# Nanobody variants against a Spirochaetota glutaredoxin family protein

Target, a glutaredoxin family protein from a Spirochaetota bacterium: MIENITFTYRDGSHDAGNVTVYALSTCGHCKRALNFLDSNSVKYRFVYVDLLPSEEKNKLKDYLVQKSNMYVAFPFLVIDDNTFFTGFIEEEWRRMLKLEK

Starting nanobody, numbered sequentially along the chain: QVQLQESGGGLVQAGGSLRLSCAASGNIFRIYFMGWYRQAPGKEREFVAGIYWNGGADYADSVKGRFTISRDNAKNTVYLQMNSLKPEDTAVYYCAVDAPITDDPFDLEEYWGQGTQVTVSS

Computed backbone of the complex, before any changes:
Amino acid sequence: MIENITFTYRDGSHDAGNVTVYALSTCGHCKRALNFLDSNSVKYRFVYVDLLPSEEKNKLKDYLVQKSNMYVAFPFLVIDDNTFFTGFIEEEWRRMLKLEK
Amino acid sequence: QVQLQESGGGLVQAGGSLRLSCAASGNIFRIYFMGWYRQAPGKEREFVAGIYWNGGADYADSVKGRFTISRDNAKNTVYLQMNSLKPEDTAVYYCAVDAPITDDPFDLEEYWGQGTQVTVSS
């Protein structure tokens, strides 16, 4: 079980559910994804998984693979623990987050 | 370690075309993302186009309909076909590749090319 992961929370007027982004701190397209969420006022939380201790990182990997049964890479979007998307493709994120074009 | 070899830049007149290539070599388990960024003098580096291992592609609004990204997984190579070039496309274009150091997908490293100059004259 993943416990006590310290997420960074970003408030916003657009509530698309429990929006979580797993990212790498040195990754340009991860930064693009977070900037996209901020620009659209999306309420979300995120964590830089490369900054987590190895034990927490490994537990997180096991959790995401177990829950999603999908290939995990970054940025990795989770909505309400039942919608998962690998990578940042703006039009796909807009659709899943119910944002207007 | 992963090494990137960029090619295809140059000088072209407005309305012309160029095709950029970036080949990745080294200890590669899998390349998750390959993409292109650009930086004009005095500006921040900006995303141009990227393609993920499953073929999903994303483009900056300024290049949609004019640029096409593709990858050849057998050659670990990404291509950027740039058509209908405008002087505003003038920049140094950088290849970026996300690949794991190990077989652990959470151990991704991001590798950058040295850049190739694209100059579009009016």

All structures and outcomes here came from a structure prediction model, and binding was never measured.

## Arginine in place of Gly56

This CDR2 swap left predicted binding essentially unchanged. Glycine had only grazed the target's Ile89, whereas arginine lay against both Ile89 and Phe85, and the binder's Trp53 reached target Ala73. The extra contact brought no clear benefit, so the starting design was kept.

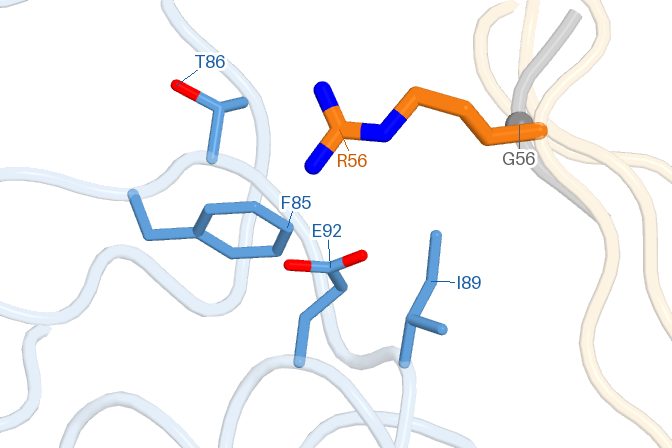
Arginine in place of Gly56 near target Phe85, Thr86, Ile89 and Glu92, with the old side chain gray, the new one orange and target residues blue. Throughout, dashed lines are the polar contacts of just the one model drawn; a bond that most other predictions lack is treated as absent in the text.

## Leucine in place of Phe33, valine in place of Tyr52, isoleucine in place of Asp58 and Asp98

Together these swaps were predicted to diminish binding sharply, and they were dropped. The model found no reliable way to dock the variant. Phe33 and Asp98 had engaged the target's His29, Tyr52 had hydrogen-bonded to its Phe88 backbone, and Asp58 had formed a salt bridge with its Arg32. Aliphatic side chains cannot make those polar bonds, though no single swap could be blamed.

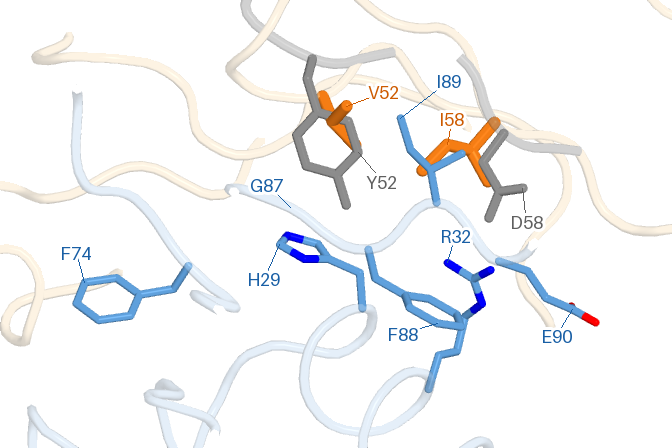
Isoleucine in place of Asp58 and valine in place of Tyr52, overlaid on the earlier pose near target His29, Arg32, Phe88 and Ile89.

## Tyrosine in place of Phe33

The modelled interface improved with this CDR1 swap, making it the best design so far. Tyrosine rested against the target's His29 as phenylalanine had, and the binder's Tyr52 gained a hydrogen bond to that histidine. The added hydroxyl may have suited the polar surroundings while the ring preserved the packing.

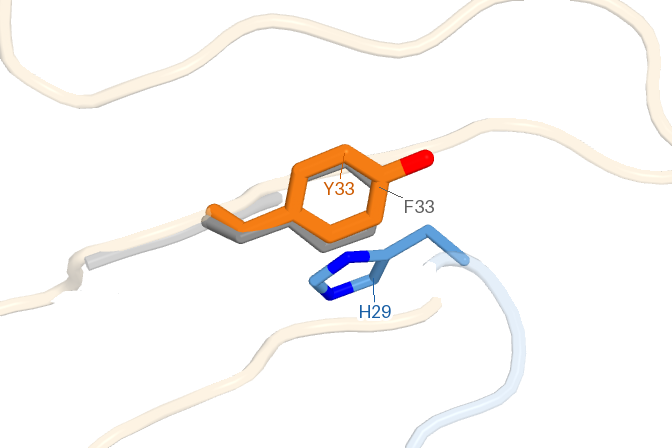
Tyrosine in place of Phe33 beside target His29.

## Arginine in place of Tyr33, tyrosine in place of Asp98, lysine in place of Asp104, threonine in place of Leu108

The predicted effect was strongly negative, and the variant was discarded. No trustworthy pose emerged. Tyr33 and Asp98 had met the target's His29, Leu108 its Leu24, and Asp104 had paired with its Lys61. Lysine at 104 would put like charges together, one plausible cause among several.

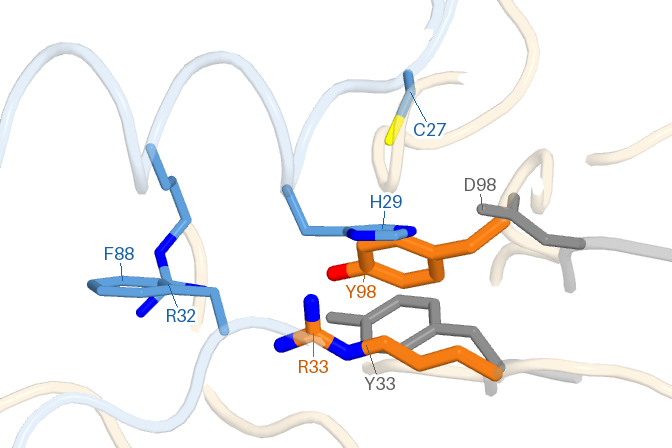
Tyrosine in place of Asp98 and arginine in place of Tyr33, overlaid on the earlier pose near target Cys27, His29, Arg32 and Phe88.

## Threonine in place of Tyr33

This swap was predicted to diminish binding, so tyrosine stayed. Threonine touched the target's His29 and even hydrogen-bonded to it, but the binder's Tyr52 and Asp98 lost their own bonds to that residue. A ring at 33 probably supported the surrounding arrangement better than a short polar side chain.

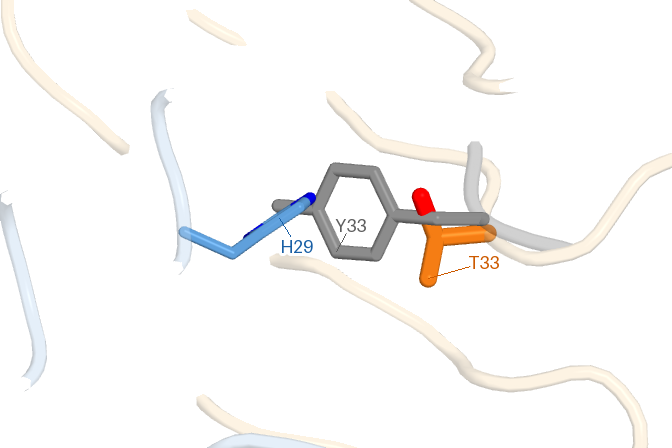
Threonine in place of Tyr33 beside target His29.

## Methionine in place of Tyr32

The predicted effect of this CDR1 swap was about neutral, and it was not kept. Methionine covered the target's Tyr71 and Ala73 just as tyrosine had, while the binder's Trp53 picked up target Thr86. These contacts apparently did not require an aromatic ring.

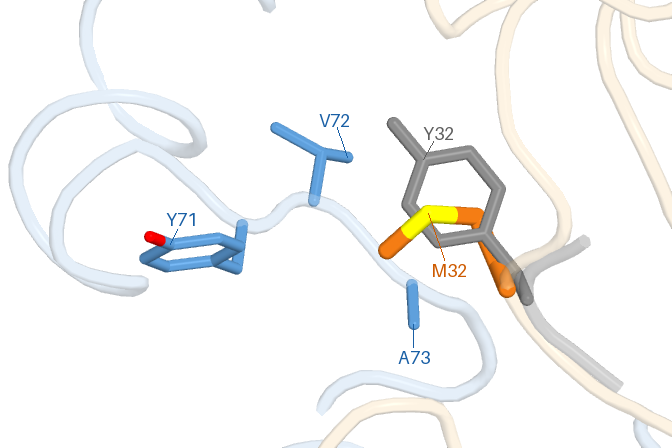
Methionine in place of Tyr32 near target Tyr71, Val72 and Ala73.

## Leucine in place of Tyr33, proline in place of Gly56, tyrosine in place of Asp104, threonine in place of Pro105

The modelled interface deteriorated severely, and none of these swaps went forward. The variant could not be placed with confidence. It gave up the ring against the target's His29, the acid paired with its Lys61 and the proline touching its Val72. Proline at 56, near target Ile89, may also have strained CDR2.

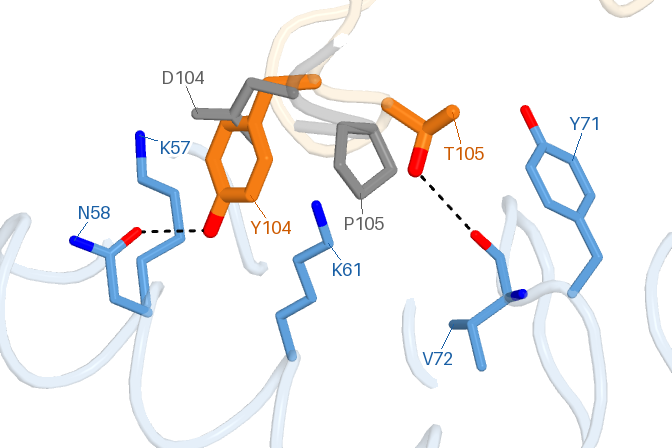
Threonine in place of Pro105 and tyrosine in place of Asp104 near target Lys57, Lys61, Tyr71 and Val72.

## Phenylalanine in place of Tyr33, leucine in place of Phe106

This pair had a negative predicted effect and was set aside. In CDR3, leucine retained the target's Val49, Lys57, Lys61 and Phe74 but no longer reached Leu64. Phe33 still touched target His29, although the binder's Tyr52 lost its hydrogen bond there. Since the pair undid an earlier gain at 33, leucine was not necessarily responsible.

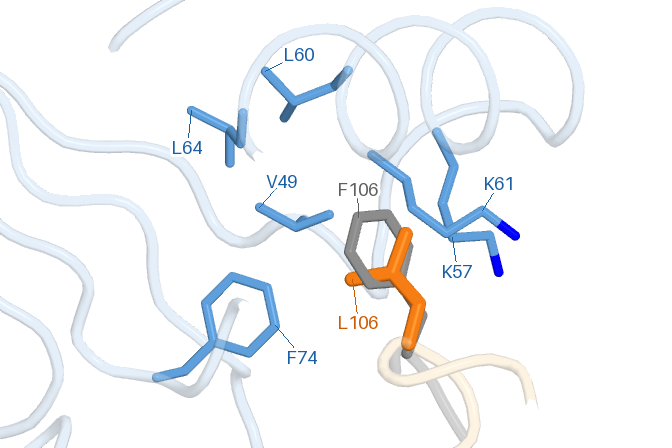
Leucine in place of Phe106 among target Val49, Lys57, Lys61, Leu64 and Phe74.

## Phenylalanine in place of Tyr33 and Trp53

The modelled interface held roughly steady, leaving the best design so far unchanged. In CDR2, Phe53 met the target's Tyr71 as tryptophan had. Phe33 stayed against target His29, which lost its bond to the binder's Tyr52 but gained packing from Asp98. The smaller ring at 53 may have offset the return to Phe33, but the contacts did not settle this.

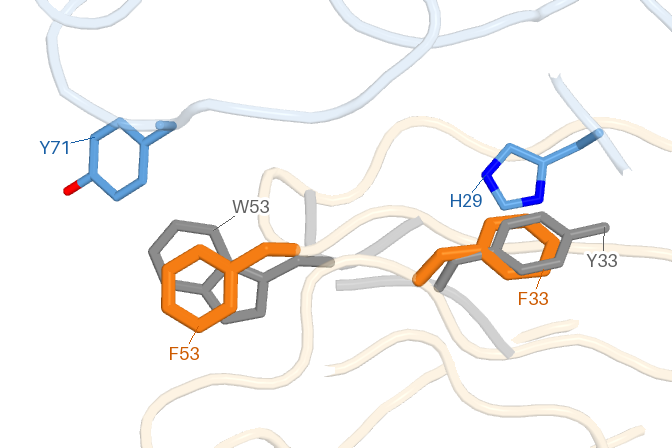
Phenylalanine in place of Trp53 and Tyr33 near target Tyr71 and His29.

## Alanine in place of Leu108

This CDR3 swap was predicted to boost binding and was carried forward. Leucine had pressed against the target's Leu24, which alanine only brushed. Elsewhere, the binder's Tyr32 and Trp53 reached target Thr86, and Pro105 reached Ala73, although Phe106 lost Leu64. The binder's Asp61 also no longer sat close to the like-charged target Glu90. Removing bulk seemingly let the nanobody settle into a better position.

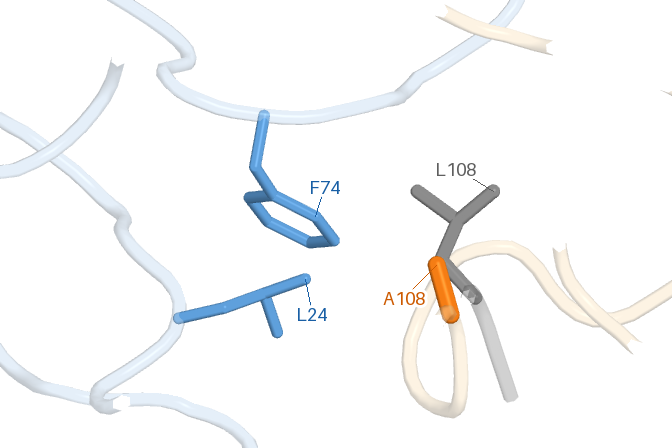
Alanine in place of Leu108 near target Leu24 and Phe74.

## Leucine in place of Asp98, glycine in place of Asp104, glutamine in place of Phe106, valine in place of Glu110

The modelled interface deteriorated with these CDR3 swaps, which were not retained. The nanobody docked differently. Leu98 and Val110 lay by the target's Ile89, and Gln106 touched Phe74 and bonded to it backbone to backbone, while Gly104 had no stable partner. Gone were the acids' bonds to target His29, Lys61 and the Gly28 backbone, which had probably helped fix the original orientation.

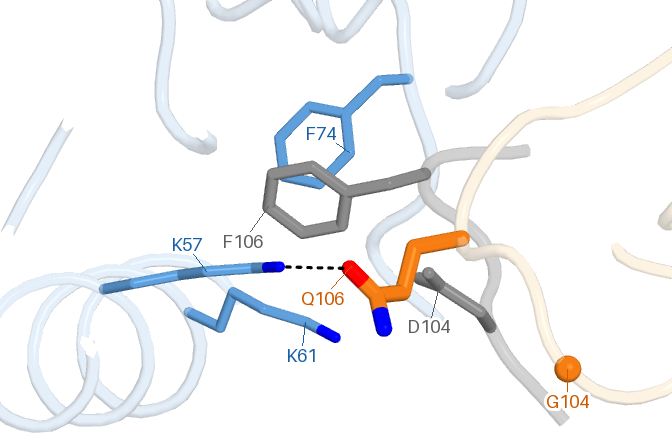
Glutamine in place of Phe106 and glycine in place of Asp104 near target Lys57, Lys61 and Phe74, with the old binder overlaid on the new pose.

## Glutamate in place of Asp98

Predicted binding barely moved, so aspartate remained. The longer acid preserved the hydrogen bond to the target's His29 and added packing against it, while the binder's Tyr32 lost target Thr86. Either acid appeared able to serve the histidine.

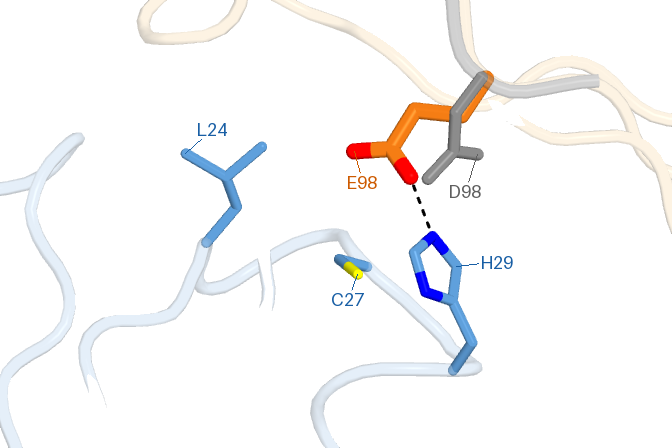
Glutamate in place of Asp98 near target Leu24, Cys27 and His29.

## Histidine in place of Arg30, phenylalanine in place of Tyr32, threonine in place of Tyr33, aspartate in place of Tyr52

These swaps were predicted to diminish binding greatly and were abandoned. The model gave no dependable complex. Arg30 had touched the target's Tyr71, Tyr32 had bonded to its Phe74 backbone, and Tyr52 had spanned His29 and Gly87 to Ile89. A short acid would cover that stretch poorly, and Thr33 had already been unfavorable alone.

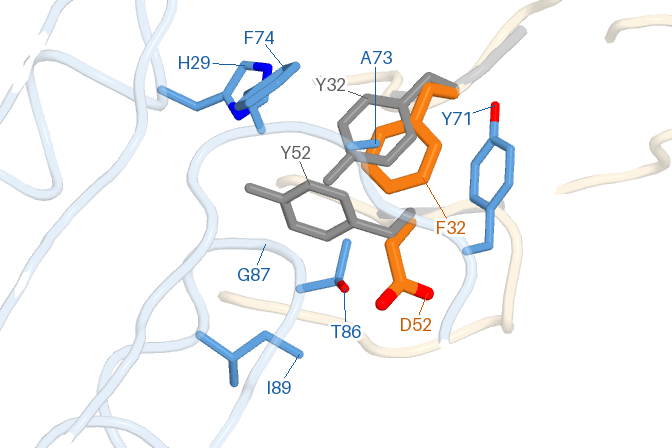
Aspartate in place of Tyr52 and phenylalanine in place of Tyr32, overlaid on the earlier pose near target His29, Phe74, Gly87 and Ile89.

## Phenylalanine in place of Tyr52, proline in place of Ala108

The pair's predicted effect was heavily negative, and it was dropped. Phe52 still lay against the target's His29, Gly87 and Phe88, but lost Ile89 and, lacking a hydroxyl, the hydrogen bonds to His29 and the Phe88 backbone. Pro108 pressed on target Leu24, and the binder's Tyr32 traded its bond to the Phe74 backbone for one to Tyr71. Either the missing hydroxyl or the bulkier, more rigid residue at 108 could have been the cause.

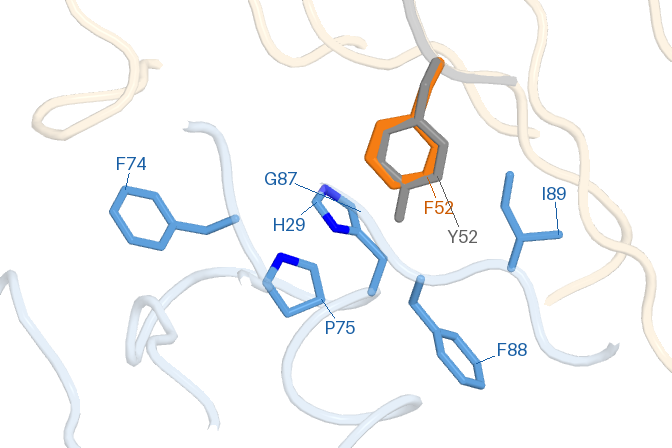
Phenylalanine in place of Tyr52 near target His29, Gly87, Phe88 and Ile89.

## Glutamine in place of Tyr32, tyrosine in place of Trp53, glutamate in place of Asp98, phenylalanine in place of Pro105

The modelled interface improved, and this variant became the best design so far. Proline had touched the target's Tyr71 to Ala73, whereas Phe105 reached Lys61, Val65, Val72 and Phe74, a largely nonpolar patch suited to a ring. Glu98 held target His29 and added Cys27, and the binder's Asp58 was no longer close to the like-charged target Glu90.

There were losses too: Gln32 kept only target Ala73, Tyr53 only Tyr71, and Tyr52 gave up Ile89 and its bond to His29. Phe105 was a plausible source of the gain, but was never tested alone.

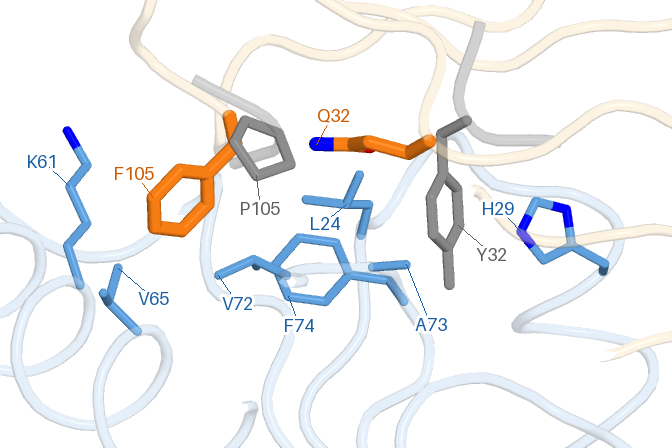
Glutamine in place of Tyr32 and phenylalanine in place of Pro105 near target Lys61, Val65, Val72, Ala73 and Phe74.

## Isoleucine in place of Tyr53, leucine in place of Phe106

The predicted effect was positive, and both swaps were adopted. Ile53 kept the contact with the target's Tyr71, and the neighboring Asn54 gained target Thr86. Leu106 held target Val49, Lys57, Lys61 and Phe74 while giving up Leu60 and Leu64. Leucine here had earlier been part of an unfavorable pair, so it may have fitted better beside Phe105, or the benefit may have come from Ile53.

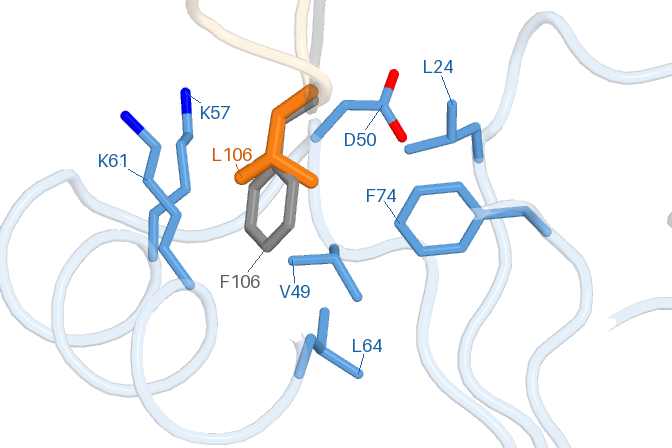
Leucine in place of Phe106 among target Val49, Lys57, Lys61, Leu64 and Phe74.

## Isoleucine in place of Gln32, leucine in place of Ala108

The modelled interface deteriorated markedly, and neither swap was kept. Ile32 added the target's Tyr71 to its Ala73 contact. Leu108 pressed against target Leu24 and Cys27, replacing the backbone hydrogen bond that Ala108 had made to Thr26. The binder's Tyr52 regained its bond to target His29 but lost its packing against Phe88. Crowding at 108 would fit the earlier gain from alanine, though Ile32 may have contributed.

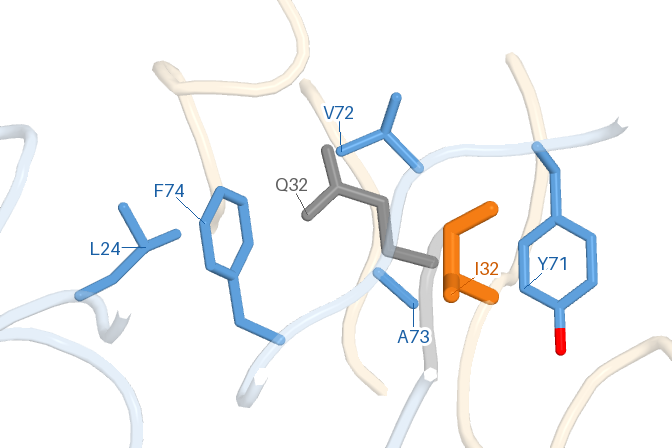
Isoleucine in place of Gln32 near target Tyr71, Val72, Ala73 and Phe74.

## The final design and what the predictions favor

The best design overall carried Gln32, Tyr33, Ile53, Glu98, Phe105, Leu106 and Ala108. Its interface was modelled with confidence, and it was predicted to bind far better than the starting nanobody.

Final sequence: QVQLQESGGGLVQAGGSLRLSCAASGNIFRIQYMGWYRQAPGKEREFVAGIYINGGADYADSVKGRFTISRDNAKNTVYLQMNSLKPEDTAVYYCAVEAPITDDFLDAEEYWGQGTQVTVSS

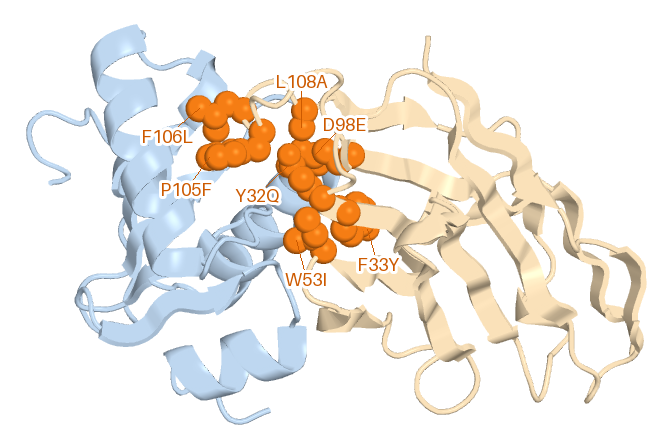
The final complex, with the target pale blue, the binder pale orange and side chains that differ from the start as orange spheres.

Around the target's His29, the predictions favored a ring at binder position 33, preferably tyrosine, and an acid at 98. Tyr52 supplied a ring for target Gly87 and Phe88 and a hydrogen bond to the Phe88 backbone. Every variant that replaced it fared far worse, though always alongside other swaps.

In CDR3, the predictions favored hydrophobic side chains at 105 and 106 against the target's Val49, Val65, Val72 and Phe74, an acid at 104 facing Lys61, and a small residue at 108 near Leu24 and Thr26. Binder Glu110 bonded to the target's Gly28 backbone, while framework Phe47 and Lys64 met target Arg32 and Glu91. Binder positions 32 and 53 accepted varied side chains near target Ala73 and Tyr71.

The predictions argued against bulk at 108, a short polar residue at 33, and removing several polar anchors at once. Added contact alone did not reliably improve predicted binding.